# Reshaping a nanobody against CD209 antigen-like protein E

The binder covers a patch of helices and loops on CD209 antigen-like protein E from Cyprinoidei, where hydrophobic side chains lie among polar and charged ones. Every structure here is computed, and every effect on binding comes from calculation rather than experiment.

Target: MKNWSDSRQFCRDHGADLVIIKSKEKQSRVYSFIKENMGVSVWIGLSDIEIEGNMKWVDNSPLKEGFWLKGEPNDNGGNEDCVLMNTNPDLNNWNDISCSEKGRILCE

Starting nanobody: QVQLQESGGGLVQAGGSLRLSCAASGNTSSIFDYGWYRQAPGKEREFVAAIFLDGDTNYADSVKGRFTISRDNAKNTVYLQMNSLKPEDTAVYYCASGFLEYWGQGTQVTVSS

Folding the sequences together gives this model.
């Protein structure tokens, strides 16, 4: 497991990038793939590293629809935030946390 | 644009072993994840094992310690080594990739008691 930036670099070193999720269909497929990893959080390719408070995908497109946990996103730290997907059964399972936290790598 | 083909299924006695293979063809440079799923008659398809690009693996509780997923990136092939087989492992086994976008046709595994 790696922080967000190291996870992204791992994917890019293999000709990929962190997973991008812009539809409910994609969210459902990714969740179904990882749901058997209960308690395992995976990085997705969404962060506000470039402009704090402005979430962007790794393809530089802006966030439109998100699948957030209830009460998220929140920017309690004021630091750069990156987005993890939890594997709970609710498809609204994204959480914003410090980009320095460790998460599982998911490339596409 | 990606085709998956399973092989290695068959009839085996309880306690025996089988090794399944899944060969990927087509645009395999876009494939970074592999998984095995199975479906017994009259049941929903269920997760068995997955392997990620970084080599991390995950297993269903029912197969942990008995099954091992592995991959050979040079051959674009993923394997499922199945040991200590039980009658309840009887199913059609499917290989999947691209976060469940691509599926093989399945290979039958039958474990006799």
């Amino acid at each position: 497991m790696k922080n967000w930036s190291d996870s992204r670099q791992f994917c890019r070193d293999h000709g990929a990038d962190l997973v991008i999720i812009k539809s409910k269909e994609k969210q459902s497929r990714v969740y179904s793939f990882i749901k058997e990893n209960m308690g395992v959080s995976v990085w997705i390719g969404l962060s506000d590293i470039e402009i704090e408070g402005n979430m962007k995908w790794v393809d530089n497109s802006p966030l439109k629809e998100g699948f957030w946990l209830k009460g998220e996103p929140n920017d309690n730290g004021g630091n750069e935030d990156c987005v993890l997907m939890n594997t709970n059964p609710d498809l609204n399972n994204w959480n914003d946390i410090s980009c320095s936290e460790k998460g599982r790598i998911l490339c596409e | 644009q990606v085709q998956l083909q399973e092989s290695g299924g068959g009839l085996v006695q309880a306690g025996g072993s089988l090794r399944l293979s899944c060969a990927a063809s087509g645009n395999t440079s876009s494939i970074f994840d592999y998984g095995w799923y199975r479906q017994a008659p009259g049941k929903e398809r269920e997760f068995v094992a997955a392997i990620f690009l970084d080599g991390d693996t995950n297993y269903a509780d029912s197969v942990k310690g008995r099954f091992t997923i592995s991959r050979d990136n040079a051959k674009n092939t993923v394997y499922l080594q199945m040991n200590s087989l039980k009658p309840e492992d009887t199913a059609v086994y499917y290989c999947a990739s691209g976060f469940l976008e691509y599926w093989g046709q399945g290979t039958q595994v039958t474990v006799s008691s």

Numbering runs sequentially along each chain, without an antibody scheme. Substitutions are always in the binder, and each design is built on and compared with the best design so far.

## Glu52 and Lys100

Q: In CDR2, Phe52 rests against target Phe33, Arg104 and Leu106; in CDR3, Leu100 meets target Ser32 and Phe33. Would you expect glutamate in place of Phe52 and lysine in place of Leu100 to help engagement?

A: No, they should hinder it greatly, and no reliable pose emerges. Charges beside hydrophobic surface are probably costly, though either could be responsible.

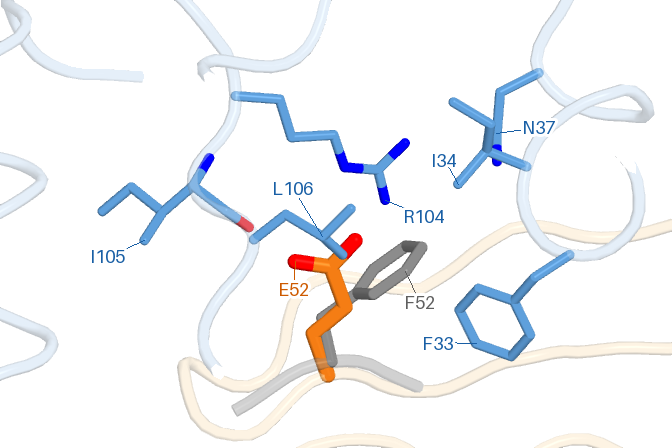
Glutamate in place of Phe52, overlaid on the earlier pose near target Phe33, Arg104 and Leu106, with the old side chain gray, the new orange and target residues blue. The close-ups each come from a single predicted structure, whose polar contacts are dashed; the text counts only contacts that most of the models share.

## Gly52

Q: Any binding penalty from glycine in place of Phe52, the ring against target Phe33, Arg104 and Leu106?

A: Yes, a penalty is predicted, and the binder's placement becomes uncertain. Removing the side chain probably leaves a gap and loosens CDR2.

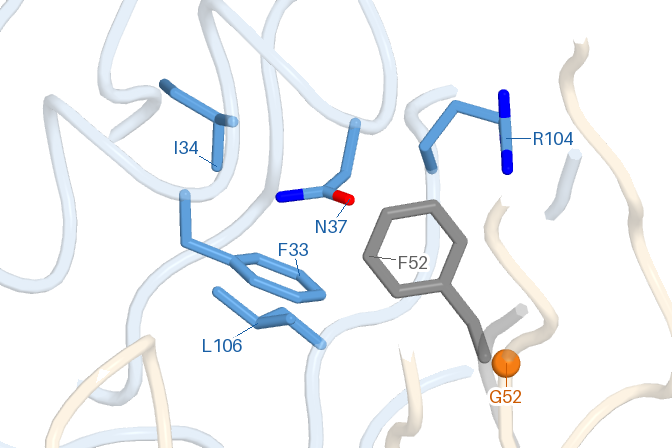
Glycine in place of Phe52, near target Phe33, Arg104 and Leu106.

## His52 and Tyr100

Q: Phe52 and Leu100 both touch target Phe33. How would you characterise histidine in place of Phe52 with tyrosine in place of Leu100?

A: Favourable: predicted binding improves, and both are kept. His52 sits against target Phe33 and Met38, while Tyr100 retains leucine's contacts and hydrogen-bonds to target Glu36 and Asn37.

Binder Tyr37 gains a hydrogen bond to target Asn37 and binder Asp54 a salt bridge to target Arg104, although binder Asn58 loses its bond to the target backbone. Polar rings may suit this mixed surface, but the credit cannot be divided.

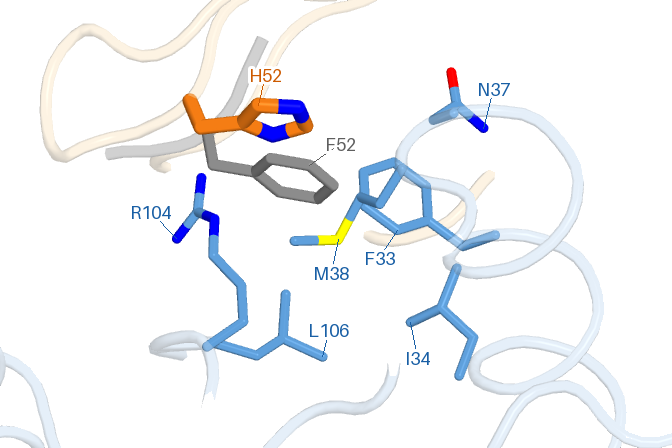
Histidine in place of Phe52, near target Phe33, Met38 and Arg104.

## Ala33 and Tyr56

Q: In CDR1, Asp33 touches target Phe33; in CDR2, Asp56 forms a salt bridge with target Arg104. Does alanine in place of Asp33, with tyrosine in place of Asp56, improve complementarity?

A: No, predicted binding worsens sharply. Without a dependable pose, the cause stays unclear.

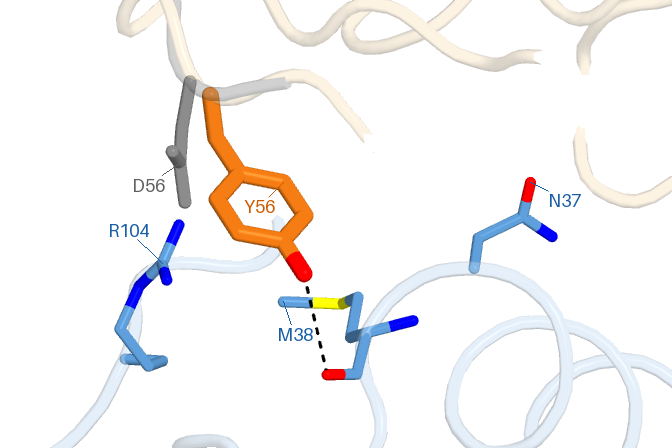
Tyrosine in place of Asp56, near target Asn37, Met38 and Arg104.

## Asp52

Q: His52 lies against target Phe33 and Met38. Would you expect aspartate in place of His52 to help engagement?

A: No, it should hinder it severely, and the model finds no convincing pose. Despite target Arg104 nearby, a short acid probably cannot replace a ring against these hydrophobic neighbours.

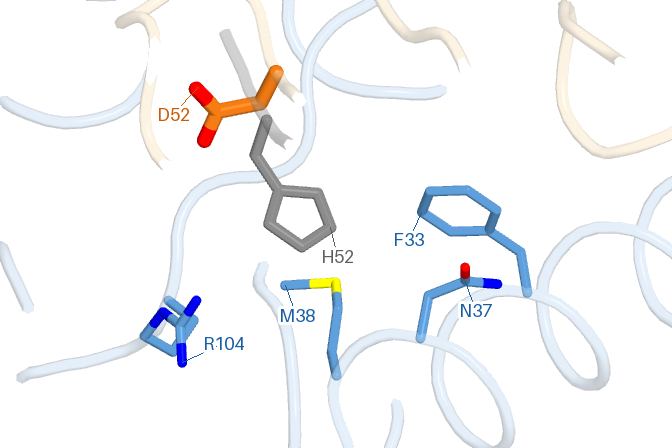
Aspartate in place of His52, near target Phe33, Met38 and Arg104.

## Met99

Q: In CDR3, Phe99 contacts target Val19, Val30, Phe33 and Leu106, and its backbone hydrogen-bonds to target Arg29. Any binding penalty from methionine in place of Phe99?

A: None; it is a predicted bonus, and it carries forward. Met99 keeps the backbone bond and the contacts with target Phe33 and Leu106, but leaves the valines.

Binder Phe32 shifts from target Ala16 and Glu108 to Ile105 and Leu106, and binder Asn58 bonds to the backbone of target Asn37. A flexible hydrophobic chain may let the neighbouring loops settle better.

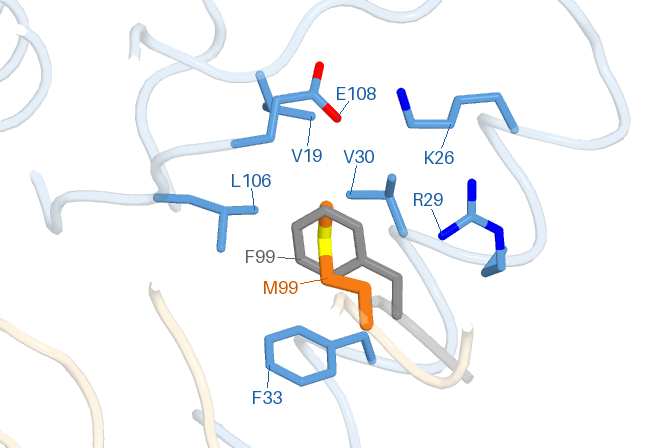
Methionine in place of Phe99, near target Val19, Arg29, Phe33 and Leu106.

## Arg30 and Thr58

Q: In CDR1, Ser30 only grazes target Glu108; in CDR2, Asn58 bonds to the backbone of target Asn37. How would you characterise arginine in place of Ser30 with threonine in place of Asn58?

A: Unfavourable: predicted binding suffers. Arg30 hydrogen-bonds to the target backbone at Gly15 and Glu108, and Thr58 preserves asparagine's bond. However, binder Phe32 leaves target Ile105 and Leu106, which may cost more than the new bonds return.

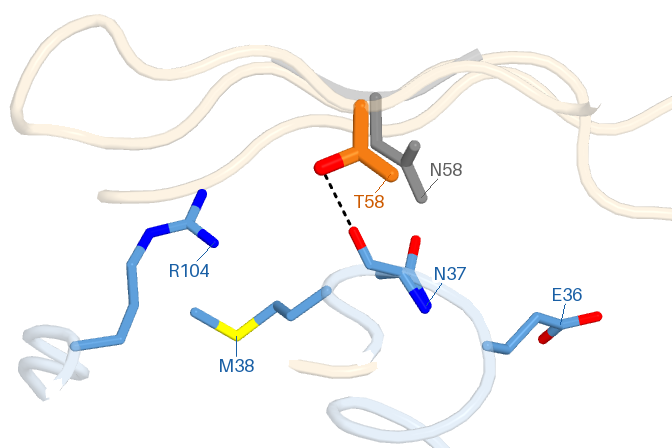
Threonine in place of Asn58, near target Glu36, Asn37 and Met38.

## Met32 and Lys52

Q: Phe32 covers target Ile105, Leu106 and Cys107, and His52 touches target Met38. Does methionine in place of Phe32, with lysine in place of His52, improve complementarity?

A: No, computed binding is much worse, with no trustworthy pose. Both rings disappear, and lysine may also be repelled by target Arg104.

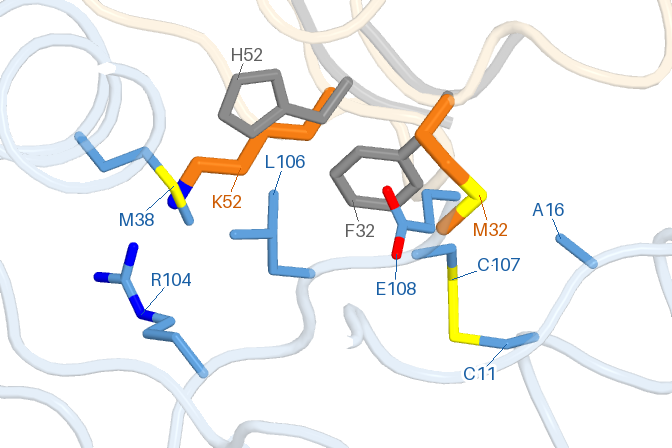
Methionine in place of Phe32 and lysine in place of His52, overlaid on the earlier pose near target Met38, Arg104, Leu106 and Cys107.

## Tyr58

Q: Asn58 lies against target Asn37 and bonds to its backbone. Would you expect tyrosine in place of Asn58 to help engagement?

A: No, it should hinder it greatly, and the pose becomes unreliable. A bulky ring probably cannot fit where a small polar group approaches the backbone.

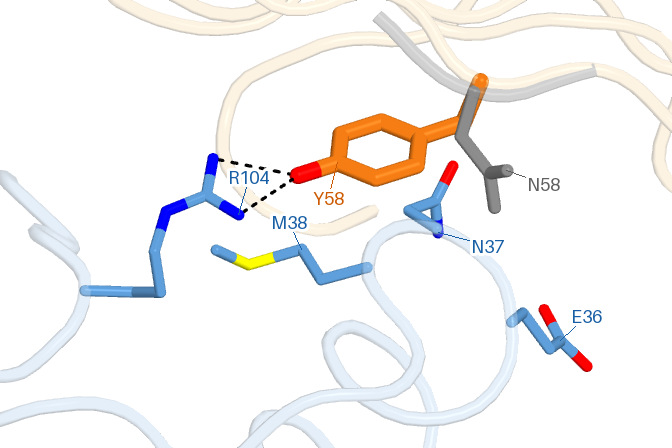
Tyrosine in place of Asn58, near target Glu36, Asn37 and Met38.

## Asn50 and Glu54

Q: In CDR2, Ala50 touches target Asn37 and Asp54 touches target Phe10. Any binding penalty from asparagine in place of Ala50 and glutamate in place of Asp54?

A: Yes, a large predicted penalty. Both positions keep their partners and binder Tyr100 adds contact with target Arg29, so the contacts do not explain the loss.

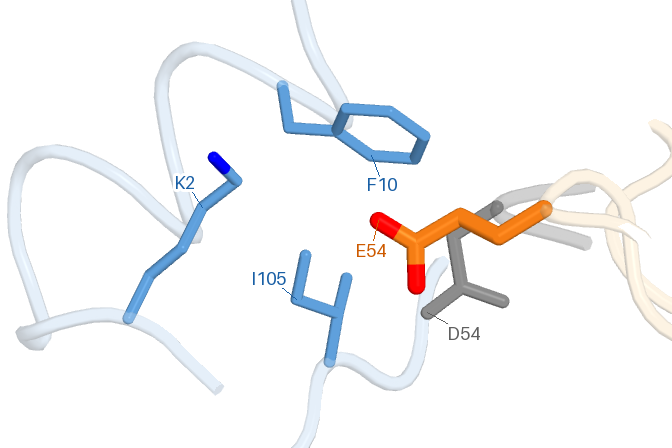
Glutamate in place of Asp54, near target Lys2, Phe10 and Ile105.

## Tyr33 and Leu100

Q: Asp33 and Tyr100 both touch target Phe33, and Tyr100 bonds to target Glu36 and Asn37. How would you characterise tyrosine in place of Asp33 with leucine in place of Tyr100?

A: Very unfavourable: predicted binding suffers, and no credible pose remains. The starting design accommodates leucine, so crowding by the new tyrosine is plausible but unproven.

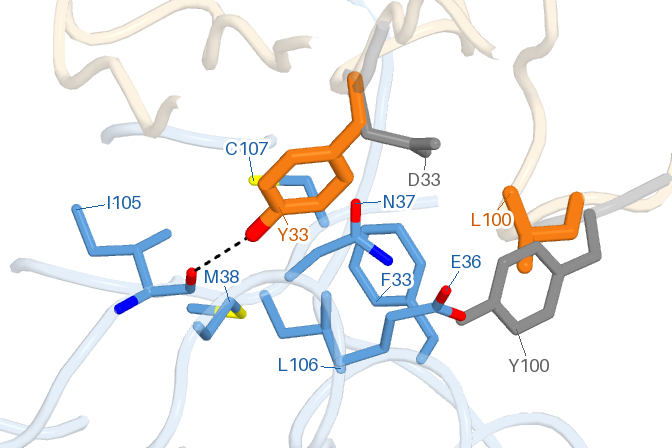
Tyrosine in place of Asp33 and leucine in place of Tyr100, near target Phe33, Glu36, Asn37 and Leu106.

## Tyr53 and Gln56

Q: In CDR2, Leu53 contacts target Phe10 and His14, while Asp56 pairs with target Arg104. Does tyrosine in place of Leu53, with glutamine in place of Asp56, improve complementarity?

A: No, predicted binding worsens. Tyr53 keeps target Phe10 and trades His14 for Ile105, bonding to its backbone; Gln56 replaces the salt bridge with a hydrogen bond. Binder Phe32 moves off target Ile105 and Leu106, perhaps displaced by the tyrosine.

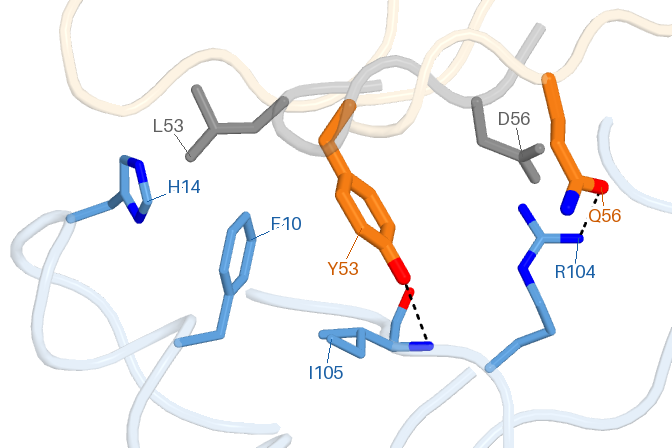
Tyrosine in place of Leu53 and glutamine in place of Asp56, near target Phe10, His14, Arg104 and Ile105.

## Ile32 and Glu33

Q: Phe32 spans target Ile105 to Cys107, and Asp33 meets target Phe33. Would you expect isoleucine in place of Phe32 and glutamate in place of Asp33 to help engagement?

A: No, they should hinder it badly, leaving the placement unresolved. Branched isoleucine may cover the loop poorly, or the longer acid may not fit.

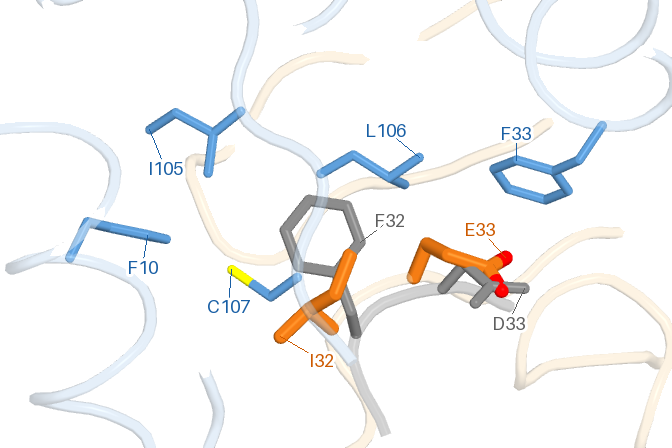
Isoleucine in place of Phe32 and glutamate in place of Asp33, near target Phe33, Ile105, Leu106 and Cys107.

## Leu50 and Trp100

Q: Ala50 and Tyr100 both reach target Asn37. Any binding penalty from leucine in place of Ala50 and tryptophan in place of Tyr100?

A: Yes, a heavy one is predicted, with no reliable pose. Enlarging both residues may overcrowd this helix.

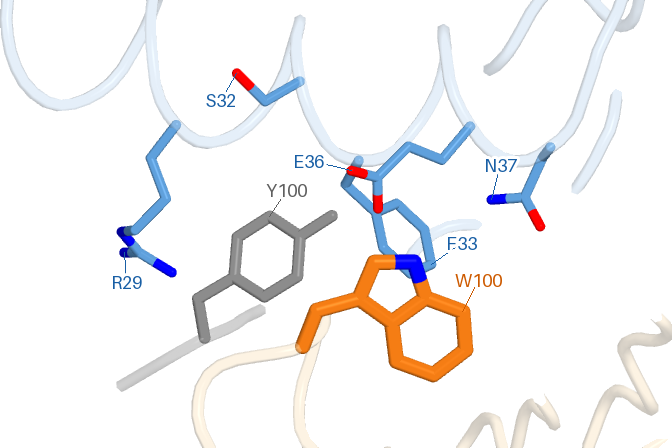
Tryptophan in place of Tyr100, near target Phe33, Glu36 and Asn37.

## Trp53 and Gln100

Q: Leu53 touches target Phe10 and His14; Tyr100 lies along target Ser32, Phe33, Glu36 and Asn37. How would you characterise tryptophan in place of Leu53 with glutamine in place of Tyr100?

A: Strongly unfavourable: modelled binding suffers, and the pose is uncertain. Tryptophan may be too large for leucine's space, though glutamine could also contribute.

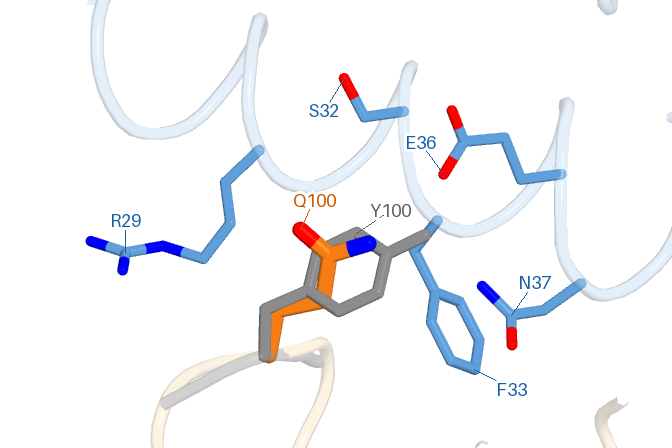
Glutamine in place of Tyr100, near target Ser32, Phe33, Glu36 and Asn37.

## Trp56 and Ser100

Q: Asp56 pairs with target Arg104, and Tyr100 bonds to target Glu36 and Asn37. Does tryptophan in place of Asp56, with serine in place of Tyr100, improve complementarity?

A: Yes, predicted binding improves, and both carry forward. Trp56 lies against target Met38 and Arg104, while Ser100 merely brushes target Phe33. Binder His52 gains hydrogen bonds to target Asn37 and Arg104, and binder Ser30 bonds to the backbone of target His14.

A broad ring suits both methionine and arginine's flat charged group, which may offset the lost salt bridge. Tyrosine's bonds appear dispensable here.

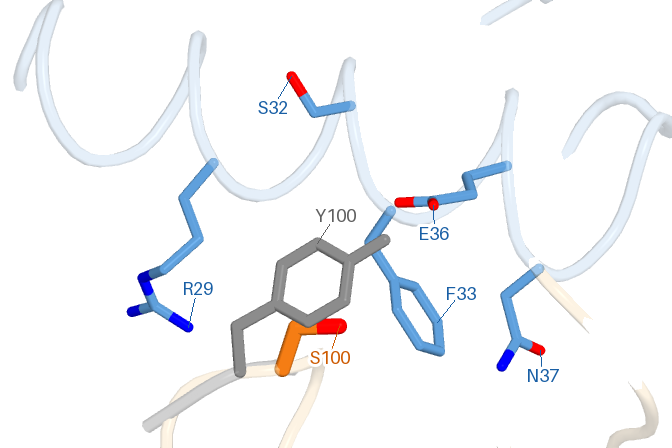
Serine in place of Tyr100, near target Phe33, Glu36 and Asn37.

## Glu56

Q: Trp56 covers target Met38 and Arg104. Would you expect glutamate in place of Trp56 to help engagement?

A: No, it should hinder it greatly. Glu56 touches target Arg104 without forming a salt bridge and loses target Met38. Binder Phe32 slips off target Ile105 and Leu106, and binder Ser30 loses its backbone bond. Tryptophan's packing therefore seems to steady the wider interface.

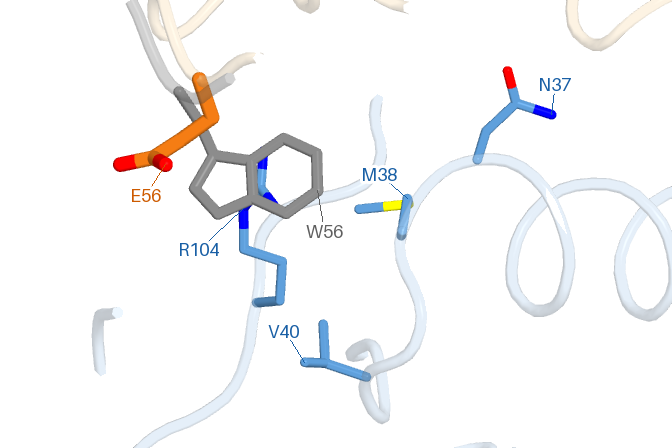
Glutamate in place of Trp56, near target Met38, Val40 and Arg104.

## What this target wants from a binder

The best design overall carries His52, Trp56, Met99 and Ser100. It is predicted to bind far better than the start, with moderate confidence in its modelled interface.

Final nanobody: QVQLQESGGGLVQAGGSLRLSCAASGNTSSIFDYGWYRQAPGKEREFVAAIHLDGWTNYADSVKGRFTISRDNAKNTVYLQMNSLKPEDTAVYYCASGMSEYWGQGTQVTVSS

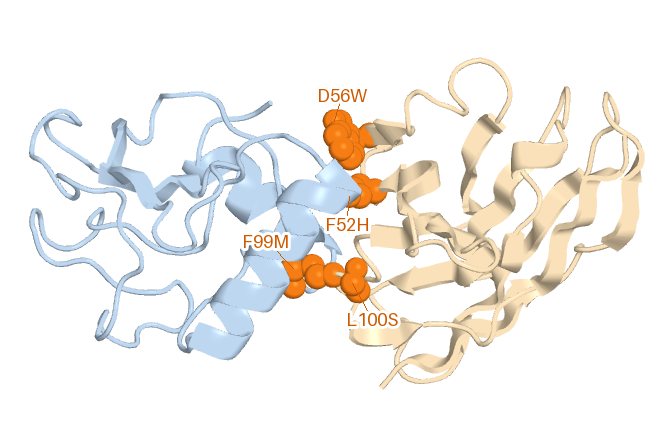
The final complex, with the target pale blue, the binder pale orange and side chains that differ from the start as orange spheres.

The predictions favour hydrophobic cover of the target's central patch: flexible Met99 against target Phe33 and Leu106, and aromatic Phe32 across target Ile105 to Cys107. Around target Met38 and Arg104 they favour rings, with His52 supplying hydrogen bonds and Trp56 broad packing.

Polar binder residues complete the interface. Asp54 pairs with target Arg104 and framework Arg45 with target Glu36, while Tyr37 and compact Asn58 bond to target Asn37. Binder position 100 can be small, at least alongside Trp56.

The clearest things to avoid are glycine or aspartate at binder position 52, glutamate at 56 and tyrosine at 58. The predictions also favour leaving binder Phe32, Asp33, Ala50 and Leu53 alone, though these are only ever changed alongside another residue.